# Reading a Binding Surface Swap by Swap: A Minibinder Against an Archaeal Nucleotidyltransferase Domain

The surface covered by this binder is largely greasy, with charged residues set among the hydrophobic ones. It belongs to the polymerase beta nucleotidyltransferase domain-containing protein from Archaea, possibly one domain of a longer chain. The binder is an 87-residue minibinder, which meets the target mainly through its first and third helices.

Everything reported here, structures and outcomes alike, was computed; nothing was measured at the bench.

Target sequence: MKKKVQNELNSFINRIKKTIEIKCVILFGSQARGDYTQVSNIDLIIIADFKEDFFNRILNLTRLNKSRYNFELFCYTETEFSKMFERGNALVLDSINEGIPLLGKSFFKMYEEKLTQLFQKGLKKSSCTWILV

Starting binder sequence: MSERDERRLARLLEEGRRTADRIERVLALLAAVNRGDEDPDPGDPEARRALREAGSVEGAYRLAARLNRRLRALNRELQEILRRYAR

Predicted complex (target, then binder):
């Protein structure tokens, strides 16, 4: 990830921290995999104590992005994230499998361990989805 | 914000809510099937059809993945609108 992107991402996260207590921030998608282009989106999962509905969270946090970069946000409470993970939600599983924790590394490591356990129980990734058997 | 953009934003928020709800219903159905429920609570009709047609849970997982991609596209359009008014 380019230095300019890192600086703007850190500034963005710091602005968010002023408005809500964050449990974890996960960089995922092309930026985490290293197969990005100059115009690639920056994919973020933000886990925090949100009170709004899902899209109003995104609206509120997007207003804090003062950079020229497109931060694609997925904002969940800890309970929502846990439920989505346990049910095999592909976005959440991908974020743990290939993501980089920018904040809340202990939380992220707990889910890495959970993902390892799912693989041991037969979890498989096909071309564009996850299948829990 | 322009009236046109306000209407687009409202549609995106509603479509995003519906798409997110569908994802959760598909996954809830899959969880019930994995528990062995004989007649799981009705979920998304498209997911139930996909499960029947595929004869496996894989079809329903693929539907959930497709809906996740749609949700991401809605997110991108939402952010495009908001960036015009971020100043």
């Amino acid at each position: 990830m380019k230095k300019k992107v890192q600086n703007e991402l850190n500034s963005f996260i710091n602005r968010i921290k002023k408005t809500i207590e964050i449990k974890c921030v996960i960089l995922f998608g092309s930026q985490a995999r290293g197969d990005y282009t100059q115009v690639s989106n920056i994919d973020l999962i933000i886990i925090a104590d949100f009170k709004e509905d899902f899209f109003n969270r995104i609206l509120n946090l997007t207003r804090l992005n003062k950079s020229r970069y497109n931060f694609e946000l997925f904002c969940y409470t800890e309970t929502e994230f846990s439920k989505m993970f346990e049910r095999g939600n592909a976005l959440v599983l991908d974020s743990i499998n290939e993501g980089i924790p920018l904040l809340g590394k202990s939380f992220f490591k707990m889910y890495e361990e959970k993902l390892t356990q799912l693989f041991q129980k037969g979890l498989k990734k096909s071309s564009c989805t996850w299948i829990l058997v | 914000m322009s009236e046109r953009d306000e209407r687009r934003l409202a549609r995106l928020l509603e479509e995003g809510r519906r798409t997110a709800d569908r994802i959760e219903r598909v996954l809830a159905l899959l969880a019930a099937v994995n528990r062995g429920d004989e007649d799981p609570d009705p979920g998304d009709p498209e997911a139930r059809r996909a499960l029947r047609e595929a004869g496996s849970v894989e079809g329903a997982y693929r539907l959930a993945a497709r809906l996740n991609r749609r949700l991401r596209a809605l997110n991108r359009e939402l952010q495009e609108i908001l960036r015009r008014y971020a100043r």

On the target, Phe54, Phe55, Ile58, Leu59 and Thr62 lined one helical stretch, and Arg87 and Leu91 belonged to another. Strands supplied Asp43, Glu72, Leu73 and Phe74, along with Thr129, Trp130 and Ile131. In the starting model, the binder's Leu13, Leu71 and Leu78 rested against Phe55, while its Glu24, Arg72 and Arg76 formed salt bridges with target residues of opposite charge.

## Trial 1: isoleucine 23 to asparagine

Ile23, on the binder's first helix, made only light contact with the target's Asn89. The swap put a polar amide in place of a hydrophobic side chain. Predicted affinity fell, and the starting design remained the running best. The model gave no firm placement for the variant, so contacts cannot explain the result; the loss of hydrophobic character may have mattered.

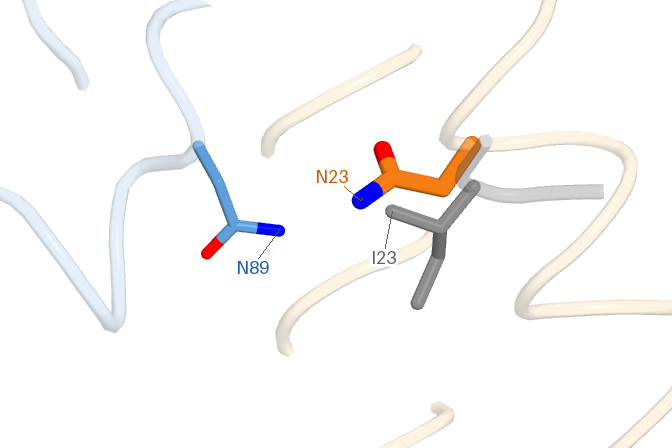
Isoleucine 23 (gray) and its asparagine replacement (orange) near the target's Asn89 (blue). In every panel, a dashed line is a polar contact in that particular model; the text goes by what most predictions agree on, which may be fewer bonds.

## Trial 2: glutamate 58 to asparagine, with arginine 76 to leucine

Both residues sat on the third helix. Glu58 lay against the target's Ile131, and Arg76 formed a salt bridge with Glu72. Together the swaps removed one negative and one positive charge. Predicted affinity fell sharply, and the running best was kept. No reliable pose emerged. Leucine cannot pair with Glu72, which probably hurt, but the trial does not separate the two swaps.

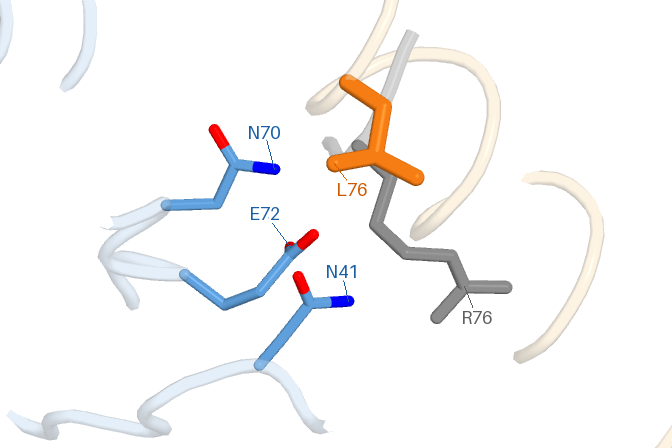
Arginine 76 to leucine, beside the target's Glu72, Asn41 and Asn70.

## Trial 3: arginine 72 to methionine

Arg72, also on the third helix, formed salt bridges with the target's Asp43 and Glu72 and lay along Phe74. Methionine is uncharged but flexible and hydrophobic. Predicted affinity was about the same, so the swap was not carried forward. Met72 kept the contact with Phe74 and added Leu91. Elsewhere, the binder's Tyr61 reached Leu132 and its Gln79 hydrogen-bonded to Thr62. Greasy contact seems to have roughly offset the lost charge pairing.

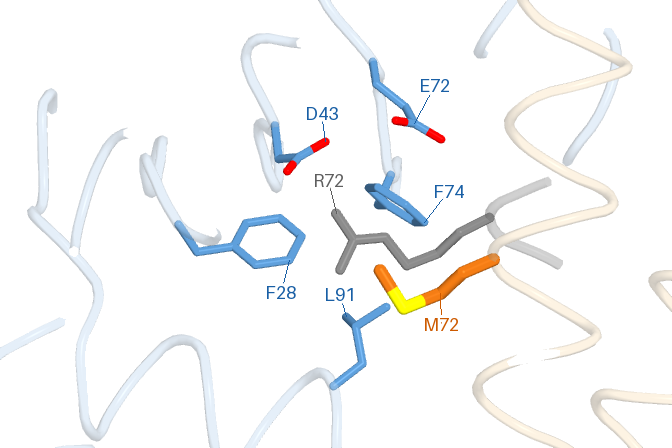
Arginine 72 to methionine, among the target's Asp43, Glu72, Phe74, Leu91 and Phe28.

## Trial 4: tyrosine 61 to methionine, with asparagine 75 to glutamate

Tyr61 rested on the target's Ile131, and its backbone hydrogen-bonded to Thr129. The side chain of Asn75 hydrogen-bonded to the backbone of Leu73. The paired swaps removed an aromatic ring and introduced a negative charge. The result was a large drop in predicted affinity, leaving the running best unchanged. The variant could not be placed with any certainty. An added acid close to the target's Glu72 may have been unfavorable, though either swap could be responsible.

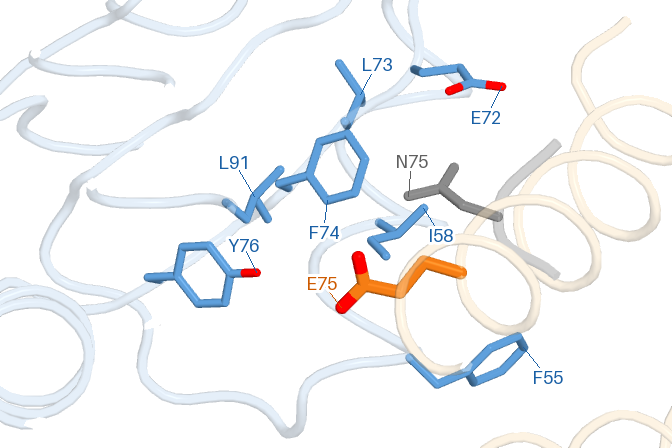
Asparagine 75 to glutamate, near the target's Leu73, Glu72 and Phe74.

## Trial 5: glutamate 24 to tryptophan, with alanine 65 to leucine

Glu24, on the first helix, formed a salt bridge with the target's Arg87. Ala65, on the third, lightly touched Cys128 and Thr129. Both replacements were bulkier and hydrophobic. Predicted affinity again fell a long way, and the running best stood. With no dependable pose, the contacts are silent on the cause. The added bulk may have fitted poorly at one site or both.

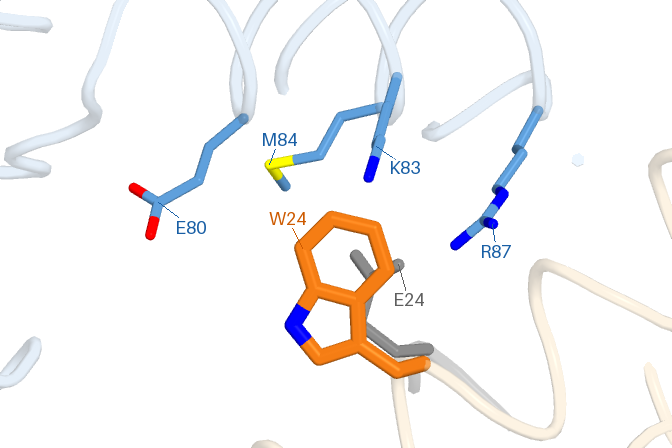
Glutamate 24 to tryptophan, near the target's Arg87, Met84, Lys83 and Glu80.

## Trial 6: glutamate 58 to phenylalanine

This trial returned to Glu58, which lay against the target's Ile131, and replaced it with a large aromatic residue. The swap lowered predicted affinity, so it was set aside. A hydrophobic ring might be expected to suit isoleucine, yet the model settled on no clear pose. Phenylalanine's size is one possible problem, but the contacts do not show it.

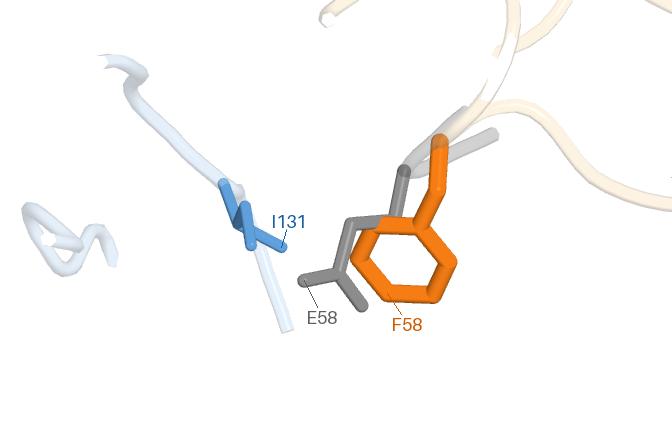
Glutamate 58 to phenylalanine, facing the target's Ile131.

## Trial 7: glutamine 79 to histidine

Gln79, on the third helix, used its side chain to hydrogen-bond to the backbone of the target's Phe71. Histidine is also polar, but carries an aromatic ring. Predicted affinity rose, and the histidine variant became the running best. His79 lay against Ile58, Glu72 and Leu73, and its side chain hydrogen-bonded to the backbone of Leu73. The binder's Leu9 and Leu82 also met Phe55, and Tyr61 met Trp130. A ring that packs while still hydrogen bonding probably suited this mixed site.

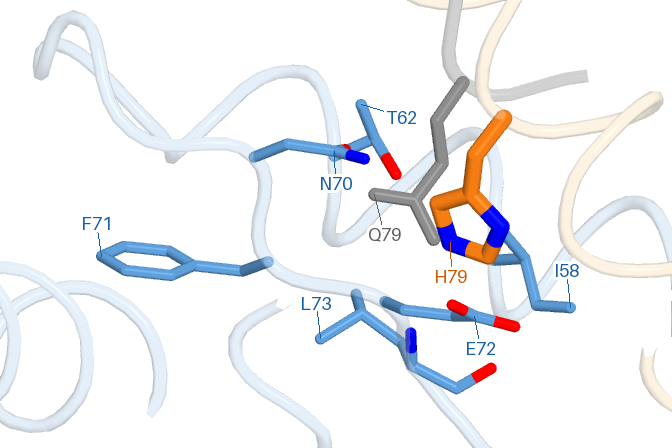
Glutamine 79 to histidine, among the target's Ile58, Phe71, Glu72 and Leu73.

## Trial 8: tyrosine 61 to isoleucine

In the running best, Tyr61 touched the target's Trp130, Ile131 and Leu132, and its side chain hydrogen-bonded to the backbone of Leu132. Isoleucine is hydrophobic but has neither ring nor hydroxyl. Predicted affinity declined, and Tyr61 was retained. Ile61 kept only Ile131. Glu24 gained contact with Arg87, but Leu27 lost Arg87 and Asn89, and Glu58 lost Ile131. The smaller, nonpolar side chain probably could not replace tyrosine's reach and hydrogen bond.

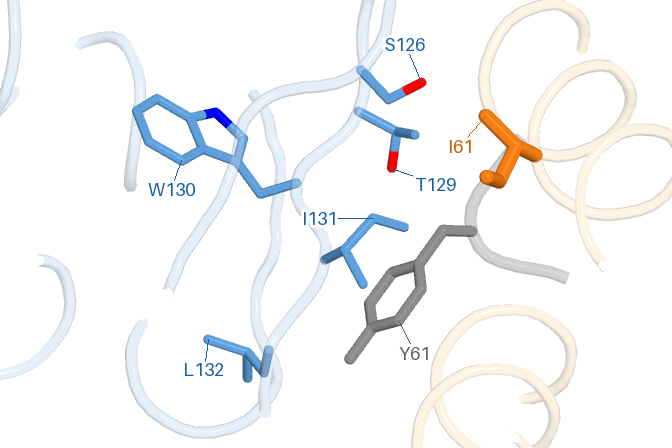
Tyrosine 61 to isoleucine, beside the target's Trp130, Ile131 and Leu132.

## Trial 9: leucine 27 to glycine

Leu27, on the first helix, lay against the target's Arg87 and Asn89. Glycine has no side chain beyond a hydrogen. This swap brought predicted affinity down, and the running best was unchanged. The model offered no trustworthy pose, but the missing hydrophobic bulk is a likely contributor.

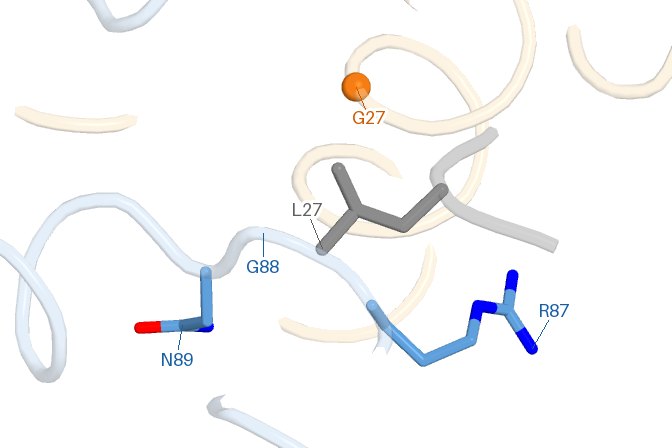
Leucine 27 to glycine, near the target's Arg87, Gly88 and Asn89.

## Trial 10: leucine 27 to proline, with asparagine 68 to arginine

Leu27 had the same contacts as before, with Arg87 and Asn89. Asn68, on the third helix, lightly touched Asn89, Ala90 and Leu91. The pair combined a rigid residue with a new positive charge. Predicted affinity hardly changed, and the swaps were not adopted. The binder shifted on the target: Pro27 only grazed Thr129 and Trp130, while Arg68 formed a salt bridge with Asp94. Glu24 met Asn89, and the backbone of Tyr85 hydrogen-bonded to Arg63. In exchange, Glu58 lost Ile131, and Arg72 lost its salt bridge with Asp43 and its contact with Leu91. The new charge pair may have helped offset these losses.

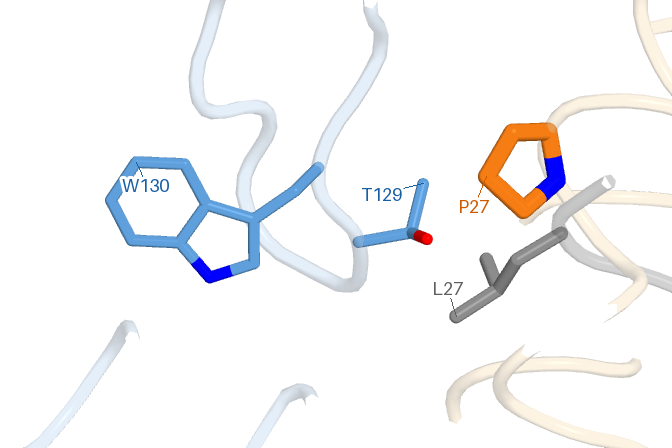
Leucine 27 to proline, near the target's Thr129 and Trp130, with the old binder laid onto the new pose.

## Trial 11: leucine 27 to alanine

Here Leu27, still against Arg87 and Asn89 in the running best, was shortened to a small hydrophobic residue. Predicted affinity went down, and leucine stayed. Ala27 made slight contact with Arg87 and Leu132. Arg83 gained a hydrogen bond to Asn70, but Glu58 lost Ile131 and Arg72 lost Leu91. Alanine was probably too small to fill leucine's place.

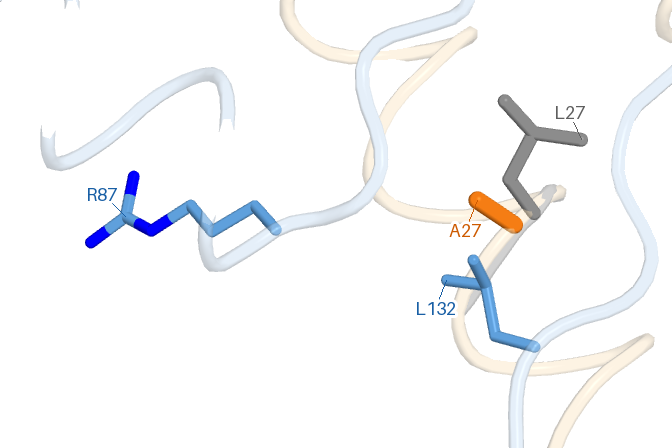
Leucine 27 to alanine, near the target's Arg87 and Leu132, with the old binder laid onto the new pose.

## Trial 12: arginine 62 to tryptophan

Arg62, on the third helix, made slight contact with the target's Thr129. The swap exchanged a flexible positive charge for a bulky aromatic ring. Predicted affinity dropped steeply, and the running best held. No settled pose was available, so the contacts leave the size of the drop unexplained; tryptophan's bulk may have been a poor fit.

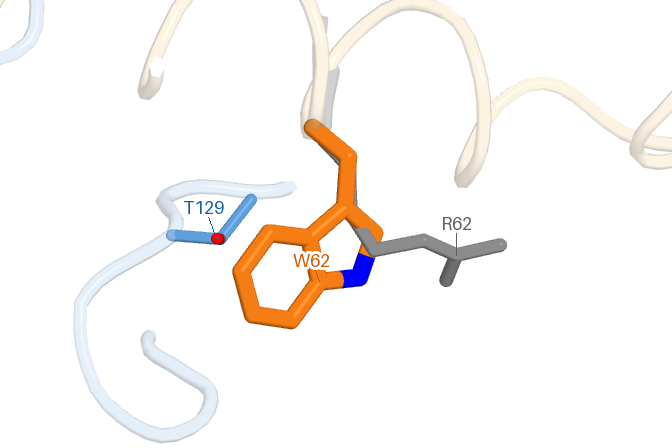
Arginine 62 to tryptophan, near the target's Thr129, with the variant laid onto the earlier pose.

## Trial 13: leucine 9 to glycine, with alanine 28 to proline

Both positions were on the first helix. Leu9 rested on the target's Phe55, and Ala28 lightly touched Arg87. One swap removed a side chain; the other introduced a residue that often disrupts helices. Predicted affinity fell heavily, and neither swap was kept. The model could not place the variant securely. Losing leucine's hydrophobic contact may have contributed, but the swaps were not tested apart.

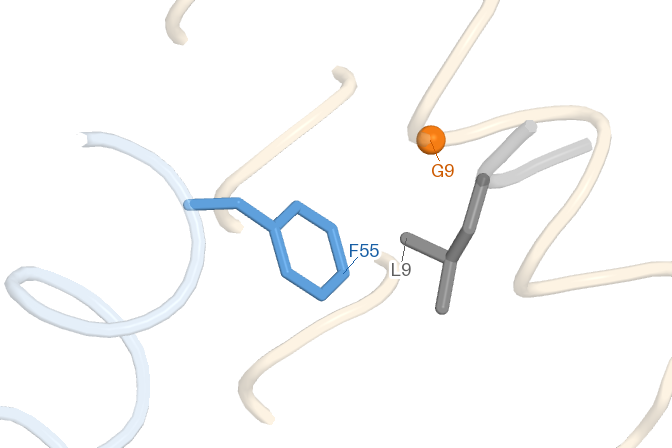
Leucine 9 to glycine, facing the target's Phe55.

## Trial 14: glutamate 24 to aspartate, with alanine 86 to isoleucine

Glu24 formed a salt bridge with the target's Arg87. Ala86, in a loop near the binder's end, touched Thr62 and Arg63. The first swap shortened an acid; the second enlarged a hydrophobic side chain. Predicted affinity rose greatly, and the pair became the running best. Asp24 made only slight contact with Arg87, whereas Ile86 kept Thr62 and Arg63 and added Leu59. Asn68 also met Leu91. The larger hydrophobic surface at 86 is a plausible source of the gain, but this trial alone cannot assign it.

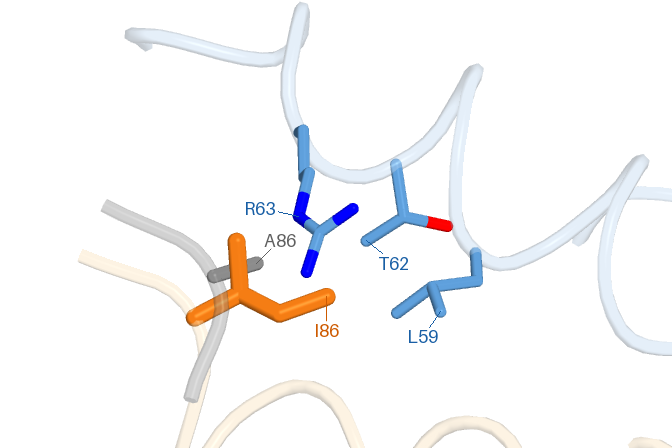
Alanine 86 to isoleucine, among the target's Leu59, Thr62 and Arg63.

## Trial 15: isoleucine 86 to glutamine

This trial changed only Ile86, which touched Leu59, Thr62 and Arg63. Glutamine is similarly extended but polar. Predicted affinity fell by a large margin, so isoleucine remained. Gln86 kept Thr62, and its side chain hydrogen-bonded to the backbone of Asn65, but contact with Leu59 and Arg63 was gone. The hydrogen bond apparently did not repay the lost hydrophobic contact.

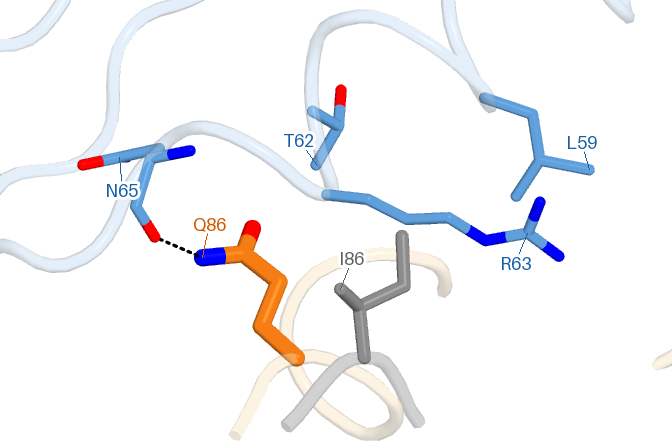
Isoleucine 86 to glutamine, near the target's Leu59, Thr62, Arg63 and Asn65.

## Trial 16: alanine 28 to isoleucine, with isoleucine 86 to glutamine

Ala28 had no steady target contact in the running best, while Ile86 touched Leu59, Thr62 and Arg63. The pair placed a larger hydrophobic residue on the first helix and a polar one in the loop. Predicted affinity was much lower, and the running best survived. Ile28 met Arg87, and Gln86 hydrogen-bonded to the backbone of Asn65 but lost all three of Ile86's contacts. His79 gained a hydrogen bond to the backbone of Phe71; Asn68 lost Leu91, Arg76 lost its salt bridge with Glu72, and Leu82 lost Phe55. Glutamine's polarity again seems a poor match, although the effect of Ile28 was not isolated.

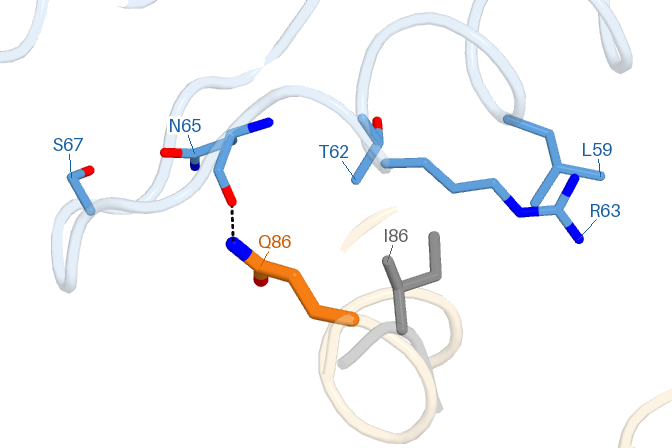
Isoleucine 86 to glutamine in the paired variant, near the target's Leu59, Thr62, Arg63 and Asn65.

## The overall best design

The best design was the one from trial 14. It differed from the start by glutamine 79 to histidine, glutamate 24 to aspartate and alanine 86 to isoleucine, and its predicted affinity was far higher.

Final binder sequence: MSERDERRLARLLEEGRRTADRIDRVLALLAAVNRGDEDPDPGDPEARRALREAGSVEGAYRLAARLNRRLRALNRELHEILRRYIR

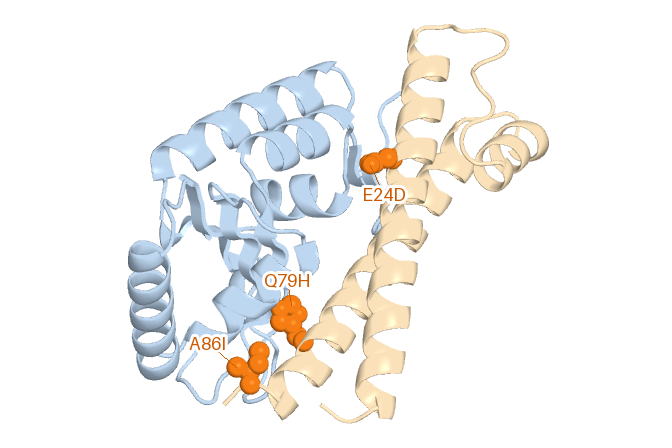
The final complex, with the target in pale blue, the binder in pale orange and the side chains that differ from the start as orange spheres.

## What this target wants from a binder

The predictions favor a hydrophobic side chain at position 86, against the target's Leu59, Thr62 and Arg63. Isoleucine did much better than glutamine there when tested alone; its advantage over alanine was seen only alongside the change at 24. At 79, they favor histidine over glutamine, combining contact with Ile58 and Leu73 with a hydrogen bond to the target's backbone. At 61, tyrosine is preferred to isoleucine, since it can reach Trp130, Ile131 and Leu132 and also hydrogen-bond.

Leucine at 27 is favored over glycine or alanine, though proline was tolerated when paired with arginine 68 in a shifted pose. Leu9, Leu13, Leu78 and Leu82 supply hydrophobic contacts around Phe55, but only Leu9 was changed, and then in a pair. Arg76 offers a sensible charge partner for Glu72, again without an isolated test. Position 72 looks more forgiving, since methionine roughly matched arginine. The salt bridge from 24 to Arg87 does not appear essential, because the best design lacks it.

The predictions advise against asparagine at 23, phenylalanine at 58 and tryptophan at 62. More doubtfully, because the swaps came in pairs, they also caution against tryptophan at 24 with leucine at 65, and against glutamate at 75 with methionine at 61. The broad lesson is to match greasy surface with well-sized hydrophobic side chains, and to keep polar groups where they can hydrogen-bond without giving up that contact.